# Nanobody mutations against an acyl-CoA dehydrogenase/oxidase domain

The target was an acyl-CoA dehydrogenase/oxidase N-terminal domain-containing protein from Pseudomonadota.

Target sequence: MFPTLTDEQRRFVSTVRELAQSEFRERAPRWMDGTFPWDNMKPLAELGVLGMAVPEEYGGLGLPVFDTALVLEEIAKTCYVTAMAVLGEVGVQTRIIATYAPEAIKQRILPAVCSGEPRARSKRR

Starting nanobody, numbered sequentially: QVQLQESGGGLVQAGGSLRLSCAASGSISGTYYITWYRQAPGKQREWVATMLESGRTYYASSVEGRFTLSRDNAKNTVYLQMNSLKPEDTAVYYCNLFANLRDYWGQGTQVTVSS

Predicted starting complex, target first:
């Protein structure tokens, strides 16, 4: 019931770990005042993290929930605020949209989630 | 569909420099990034450095300050400039392109640093 990661999935998780350890650890105190960790979200989007749960047909990686939890765990080891921001982007709302939304909505919203646009959370249609 | 070719390896004395190249051909769709790994005989492959599509770079602590990634977009080539080389840097260096949970590897290029 715990699926074995492919070599590619394992490398993806490792690459996120390396980014978090090299970049996010130093910045972590900066976000404790409630500032959104945009400087961390951009490179995560570039790695595909923000779209990791989004189906491939909308530009995402199509990772199952368990694999996305492993990625979030690696980020949280260095920066909790960033891990929570990522969870907000790829968590319940993204899965709800991918599962239940009309196709036209999915085609508009899910690619934007993958890109990590500053306005991904702005109620844009 | 993507092909990678590394070059620039060789034998160098400790303290010397080498520049590795990773030239990409073929088409890439979606978000991608380029990573250098290295593998010494009998050891596991080790992450060295990553360049994101934007040009942002990250380095392993063992090479930070000594190695620098750069690229030439016109040539679709990423470079790894390796300075202040140590015998511990001896390895086969592999270029990896990762996109959409698929990766593509070059053949590897040998770097040997003699003391």
């Amino acid at each position: 019931m715990f699926p074995t990661l492919t070599d590619e999935q394992r490398r993806f998780v490792s690459t996120v770990r390396e980014l978090a350890q090299s970049e996010f650890r130093e910045r972590a105190p900066r976000w404790m005042d409630g500032t959104f960790p945009w400087d961390n979200m951009k490179p995560l989007a570039e790695l595909g993290v923000l779209g990791m749960a989004v189906p491939e047909e909308y530009g995402g990686l199509g990772l199952p929930v368990f694999d996305t939890a492993l990625v979030l765990e690696e980020i949280a080891k260095t920066c909790y605020v960033t891990a929570m921001a990522v969870l907000g982007e790829v968590g319940v709302q993204t899965r709800i949209i991918a599962t239940y939304a009309p196709e036209a909505i999915k085609q508009r919203i899910l690619p934007a989630v993958c890109s990590g646009e500053p306005r991904a959370r702005s109620k844009r249609r | 569909q993507v092909q990678l070719q590394e070059s620039g390896g060789g034998l160098v004395q400790a303290g010397g420099s080498l520049r590795l190249s990773c030239a990409a051909s073929g088409s890439i769709s979606g978000t991608y990034y380029i990573t250098w790994y290295r593998q010494a005989p009998g050891k596991q492959r080790e992450w060295v450095a990553t360049m994101l599509e934007s040009g942002r770079t990250y380095y392993a602590s063992s090479v930070e300050g000594r190695f620098t990634l750069s690229r030439d977009n016109a040539k679709n080539t990423v470079y790894l400039q390796m300075n202040s080389l140590k015998p511990e840097d001896t390895a086969v260096y592999y270029c990896n392109l990762f996109a959409n949970l698929r990766d593509y590897w070059g053949q590897g290029t040998q770097v040997t640093v003699s003391s």

Every structure and binding verdict here came from computation, not experiment.

## CDR1 and CDR2

Trial 1 made Y33->I in CDR1, where the tyrosine lay against the target's T15 and L47. The mutation was predicted to impair binding severely. No reliable pose emerged, perhaps because a shorter, branched side chain could not cover the same surface.

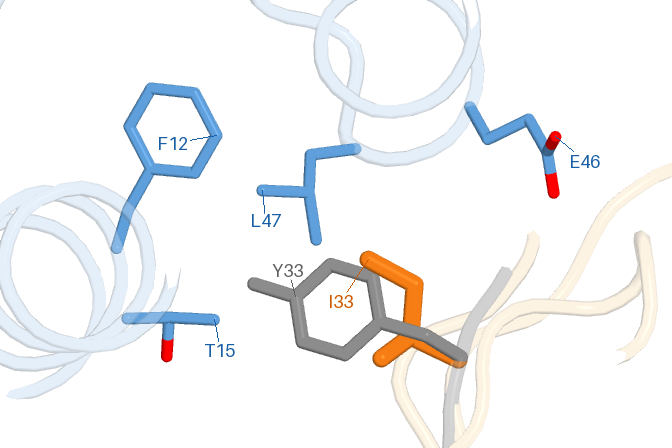
Y33->I laid onto the earlier pose near target T15 and L47, with the old side chain gray, the new one orange and target residues blue. In every panel, a dashed line is a polar contact in that particular model; some don't hold up in repeat predictions, and the text doesn't count them.

Trial 2 combined E53->K/R56->Y in CDR2. E53 grazed target E46, while R56 rested on target P43, close to the likewise positive R27. The pair was predicted to improve binding and became the baseline, the design to build on and compare against. K53 still only grazed E46, but Y56 hydrogen-bonded to target E23 and R27 and lay against E23 and P43. Trading repulsion for hydrogen bonds probably helped, though neither mutation was tested alone.

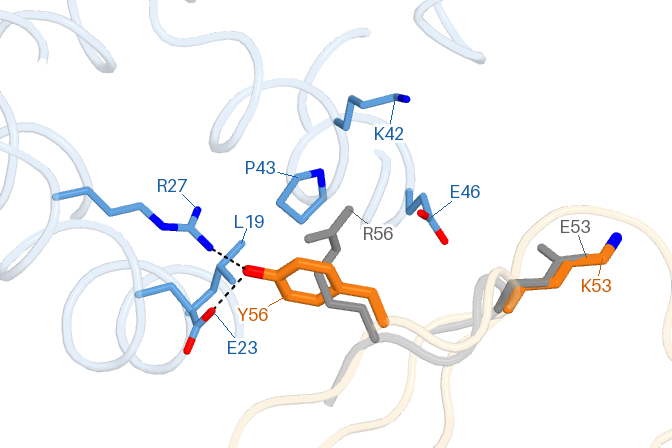
E53->K/R56->Y with target E23, R27, P43 and E46.

## The base of CDR3

Trial 3 introduced N96->E at a position with no steady target contact. Predicted binding was greatly impaired. E96 formed a salt bridge with target R11 and binder W47 gained contact with target S22, but binder W105 lost its packing against R11. The new charge may have disturbed that arrangement, although the contacts did not explain so large a drop.

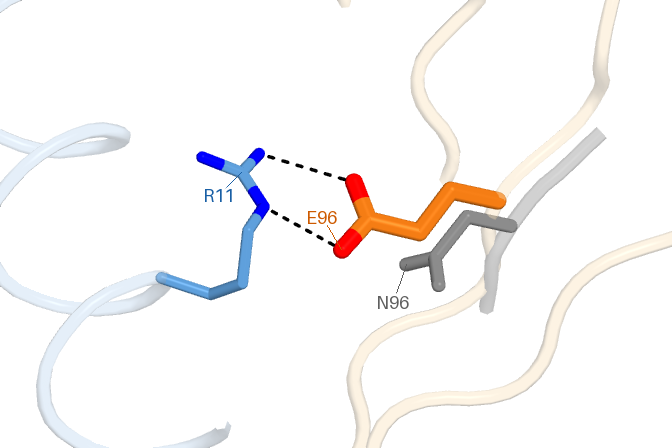
N96->E beside target R11.

## CDR2 and its neighboring loops

Trial 4 tested Y58->H, replacing a CDR2 ring that lay across the target's E18, L19, S22 and E23. This was predicted to impair binding sharply. The nanobody had no dependable placement, suggesting that a smaller, more polar ring suited the surface around L19 poorly.

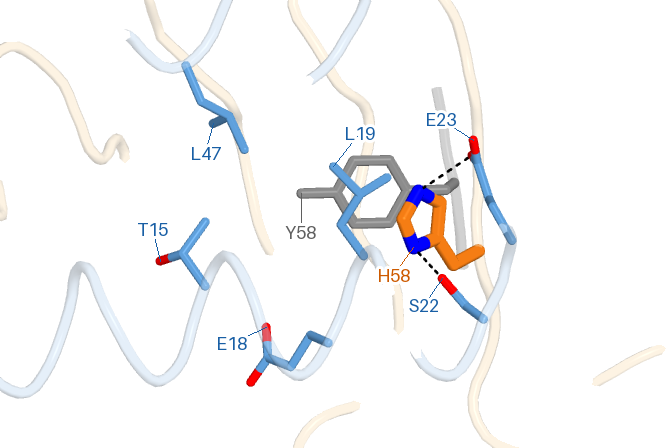
Y58->H near target E18, L19, S22 and E23.

Trial 5 changed the same tyrosine with Y58->D. A large impairment of binding was predicted, and the pose was uncertain. Aspartate offered no ring and would probably have put negative charge between the target's E18 and E23.

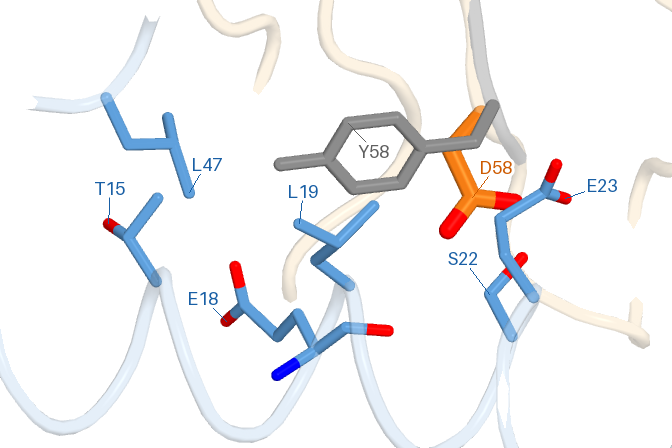
Y58->D laid onto the earlier pose by target E18, L19 and E23.

Trial 6 paired Y58->H/L101->F, also altering a CDR3 leucine that nestled against the target's F12, L61 and L63. Together they were predicted to impair binding badly, leaving no credible pose. Histidine alone had done the same, so little could be inferred about F101.

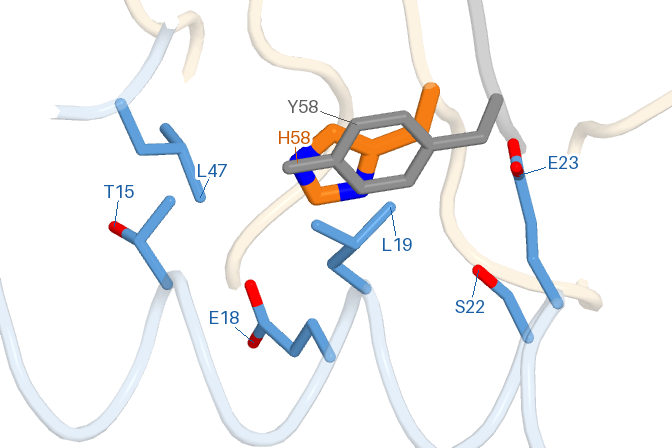
Y58->H from this pair, near target E18, L19 and E23.

In trial 7, Y33->G/S54->R replaced the ring on target T15 and L47 along with a serine that hydrogen-bonded to target E46, partly through backbone. Binding was predicted to be heavily impaired. The complex could not be placed reliably. Glycine removed a packing surface and arginine may have been too long for the serine's spot, but their effects could not be separated.

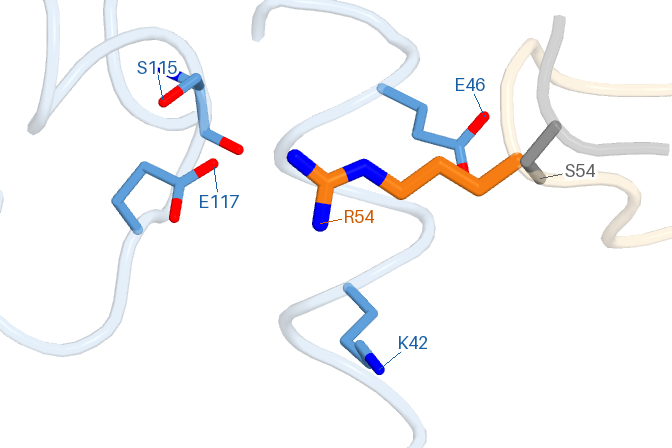
S54->R laid onto the earlier pose near target K42 and E46.

Trial 8 made Y58->F, removing only the hydroxyl from the ring on target E18, L19, S22 and E23. The mutation was predicted to improve binding and joined the baseline. F58 kept E18, L19 and E23 but left S22, while binder E64 came near the like-charged E23. Those shifts did not explain the gain. Given the histidine and aspartate results, the site probably favored a large nonpolar ring.

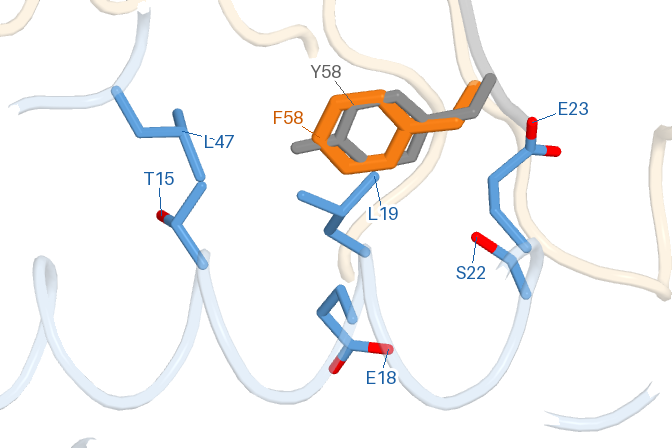
Y58->F with target E18, L19, S22 and E23.

## CDR3 and the helical face

Trial 9 tried N100->R, where the asparagine just brushed target L61. Predicted binding was essentially unchanged, and the baseline kept N100. The arginine hydrogen-bonded to the backbone of target E56, but an exposed bond may have gained little over bonding to water.

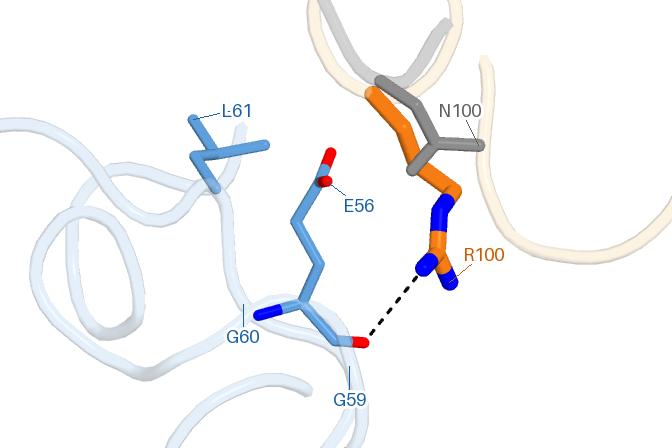
N100->R near target E56 and L61.

Trial 10 combined F58->T/F98->L. F58 had covered target E18, L19 and E23, and F98 had rested on target E8 and F12. The double mutation was predicted to impair binding greatly. No trustworthy pose remained. Both substitutions shrank an aromatic packing surface, and either could have been responsible.

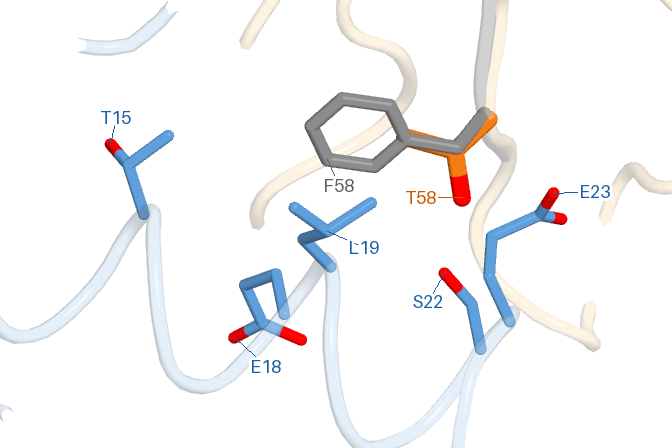
F58->T laid onto the earlier pose beside target E18, L19 and E23.

## The surface around target E46

Trial 11 made K53->S/Y56->R, changing the lysine that grazed target E46 and the tyrosine hydrogen-bonded to target E23 and R27. These were predicted to impair binding. S53 stayed marginal, while R56 kept P43 and made a salt bridge with E23 but again sat near R27. Binder S54 lost its backbone hydrogen bond to E46, and F58 lost contact with E23. Arginine seemed to suit only one of the site's opposite charges, although a contribution from S53 remained possible.

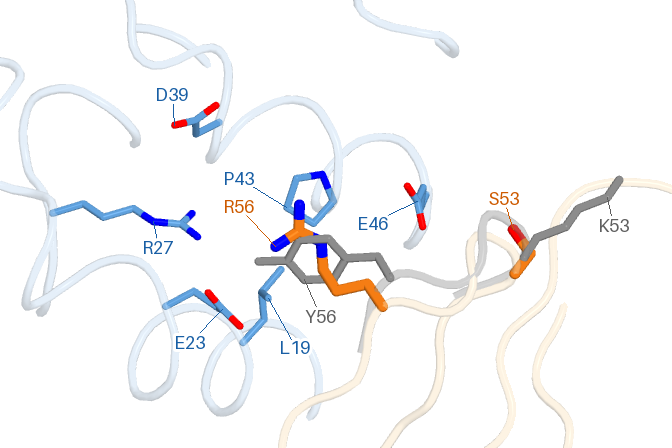
K53->S/Y56->R with target E23, R27, P43 and E46.

Trial 12 introduced T31->L at a CDR1 position only lightly touching target E46. The prediction showed no real change in binding, so T31 stayed. Leucine settled against E46, and binder Y37 gained contact with target R11. Nonpolar contact with a charged residue at the rim was apparently worth little.

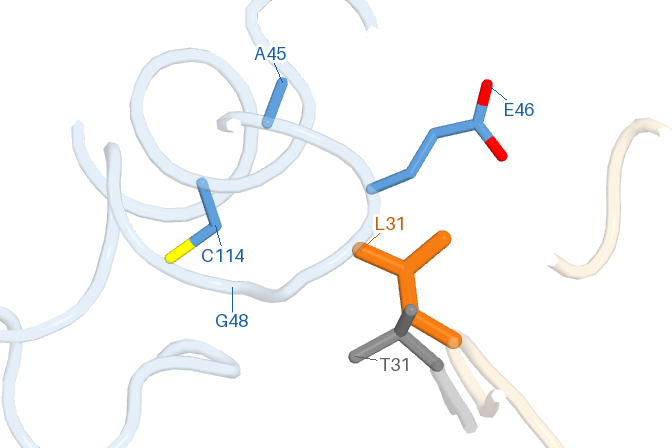
T31->L beside target A45 and E46.

Trial 13 tested L52->Y, enlarging a CDR2 leucine seated among the target's P43, E46 and L47. It was predicted to impair binding drastically. The pose became unreliable, possibly because the space was too snug for a rigid ring.

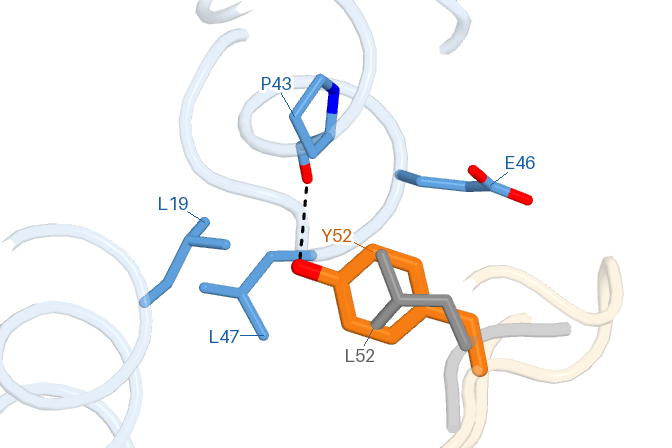
L52->Y among target P43, E46 and L47.

Trial 14 paired S54->N/N100->Y, replacing the serine hydrogen-bonded to target E46 and the asparagine skimming target L61. A severe impairment of binding was predicted, with no convincing placement. Since position 100 had tolerated arginine, disruption at 54 seemed the likelier cause, but tyrosine could not be ruled out.

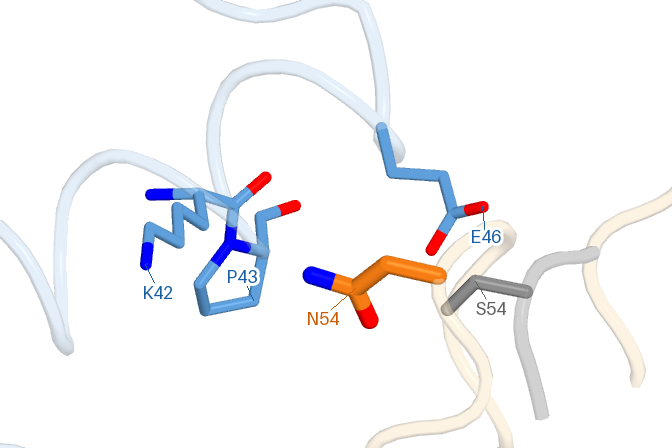
S54->N laid onto the earlier pose near target P43 and E46.

Trial 15 made Y56->E, replacing the residue that spanned target E23, R27 and P43. On its own, this was predicted to impair binding. The glutamate kept P43, lost the hydrogen bonds and sat near the negative target E46. With both charges faring worse here, a neutral hydrogen-bonding ring appeared to be the better match.

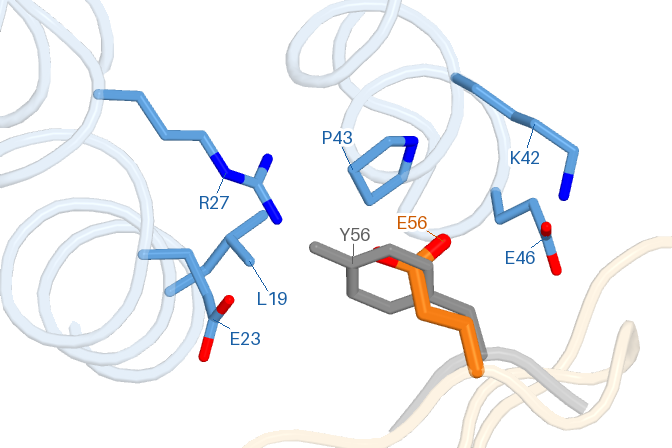
Y56->E with target E23, R27, P43 and E46.

Trial 16 combined T31->N/N100->L, at positions that skimmed target E46 and L61 respectively. Binding was predicted to stay about level, and neither was kept. N31 brushed target A45 and E46, L100 brushed target G59 and L61, and binder L101 gained contact with target Q9. Both mutated positions probably remained too peripheral to matter.

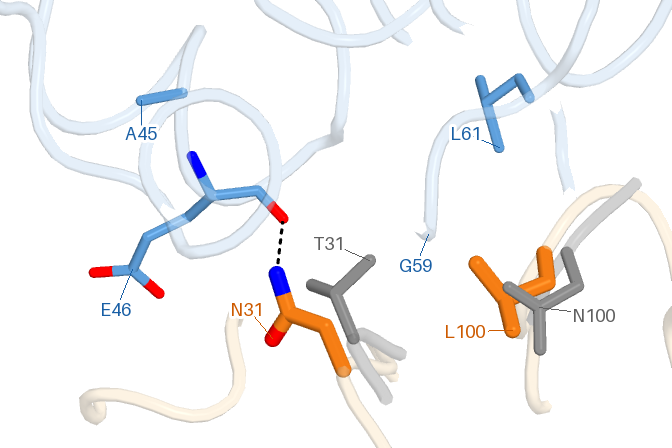
T31->N/N100->L near target A45, E46, G59 and L61.

## What this target wants from a binder

The best design carried E53->K/R56->Y/Y58->F. It had a confidently modelled interface and was predicted to improve binding greatly over the starting nanobody.

Final sequence: QVQLQESGGGLVQAGGSLRLSCAASGSISGTYYITWYRQAPGKQREWVATMLKSGYTFYASSVEGRFTLSRDNAKNTVYLQMNSLKPEDTAVYYCNLFANLRDYWGQGTQVTVSS

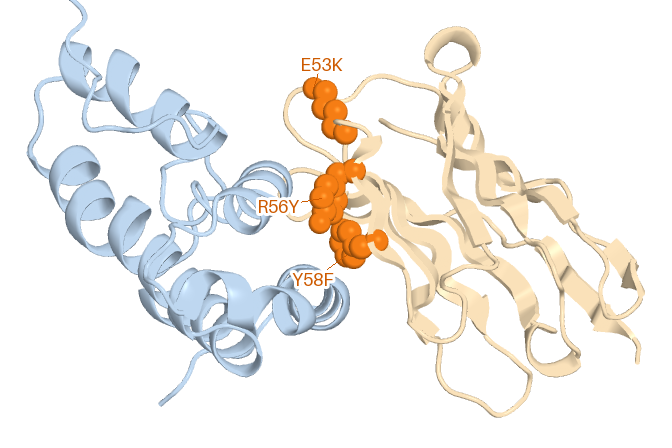
The final complex, with the target pale blue, the binder pale orange and side chains differing from the start as orange spheres.

The predictions favored a nonpolar aromatic ring at binder position 58, over target L19, and a neutral, hydrogen-bonding tyrosine at 56, spanning target E23 and R27. They also favored keeping Y33 on target T15 and L47, and a compact leucine at 52 against target P43, E46 and L47.

Evidence was weaker for binder residues changed only in pairs. The favored design retained a small hydrogen-bonding S54 at target E46, and hydrophobic F98 and L101 around target F12, while K53 made little contact. Binder D103 and W105, never mutated, engaged target R11. Binder positions 31 and 100 accepted some changes without predicted benefit.

The predictions argued against shrinking the rings at binder positions 33 and 58, enlarging 52, or placing charge at 56 or an acid at 58 or 96. An added salt bridge or hydrogen bond was not enough by itself to improve predicted binding.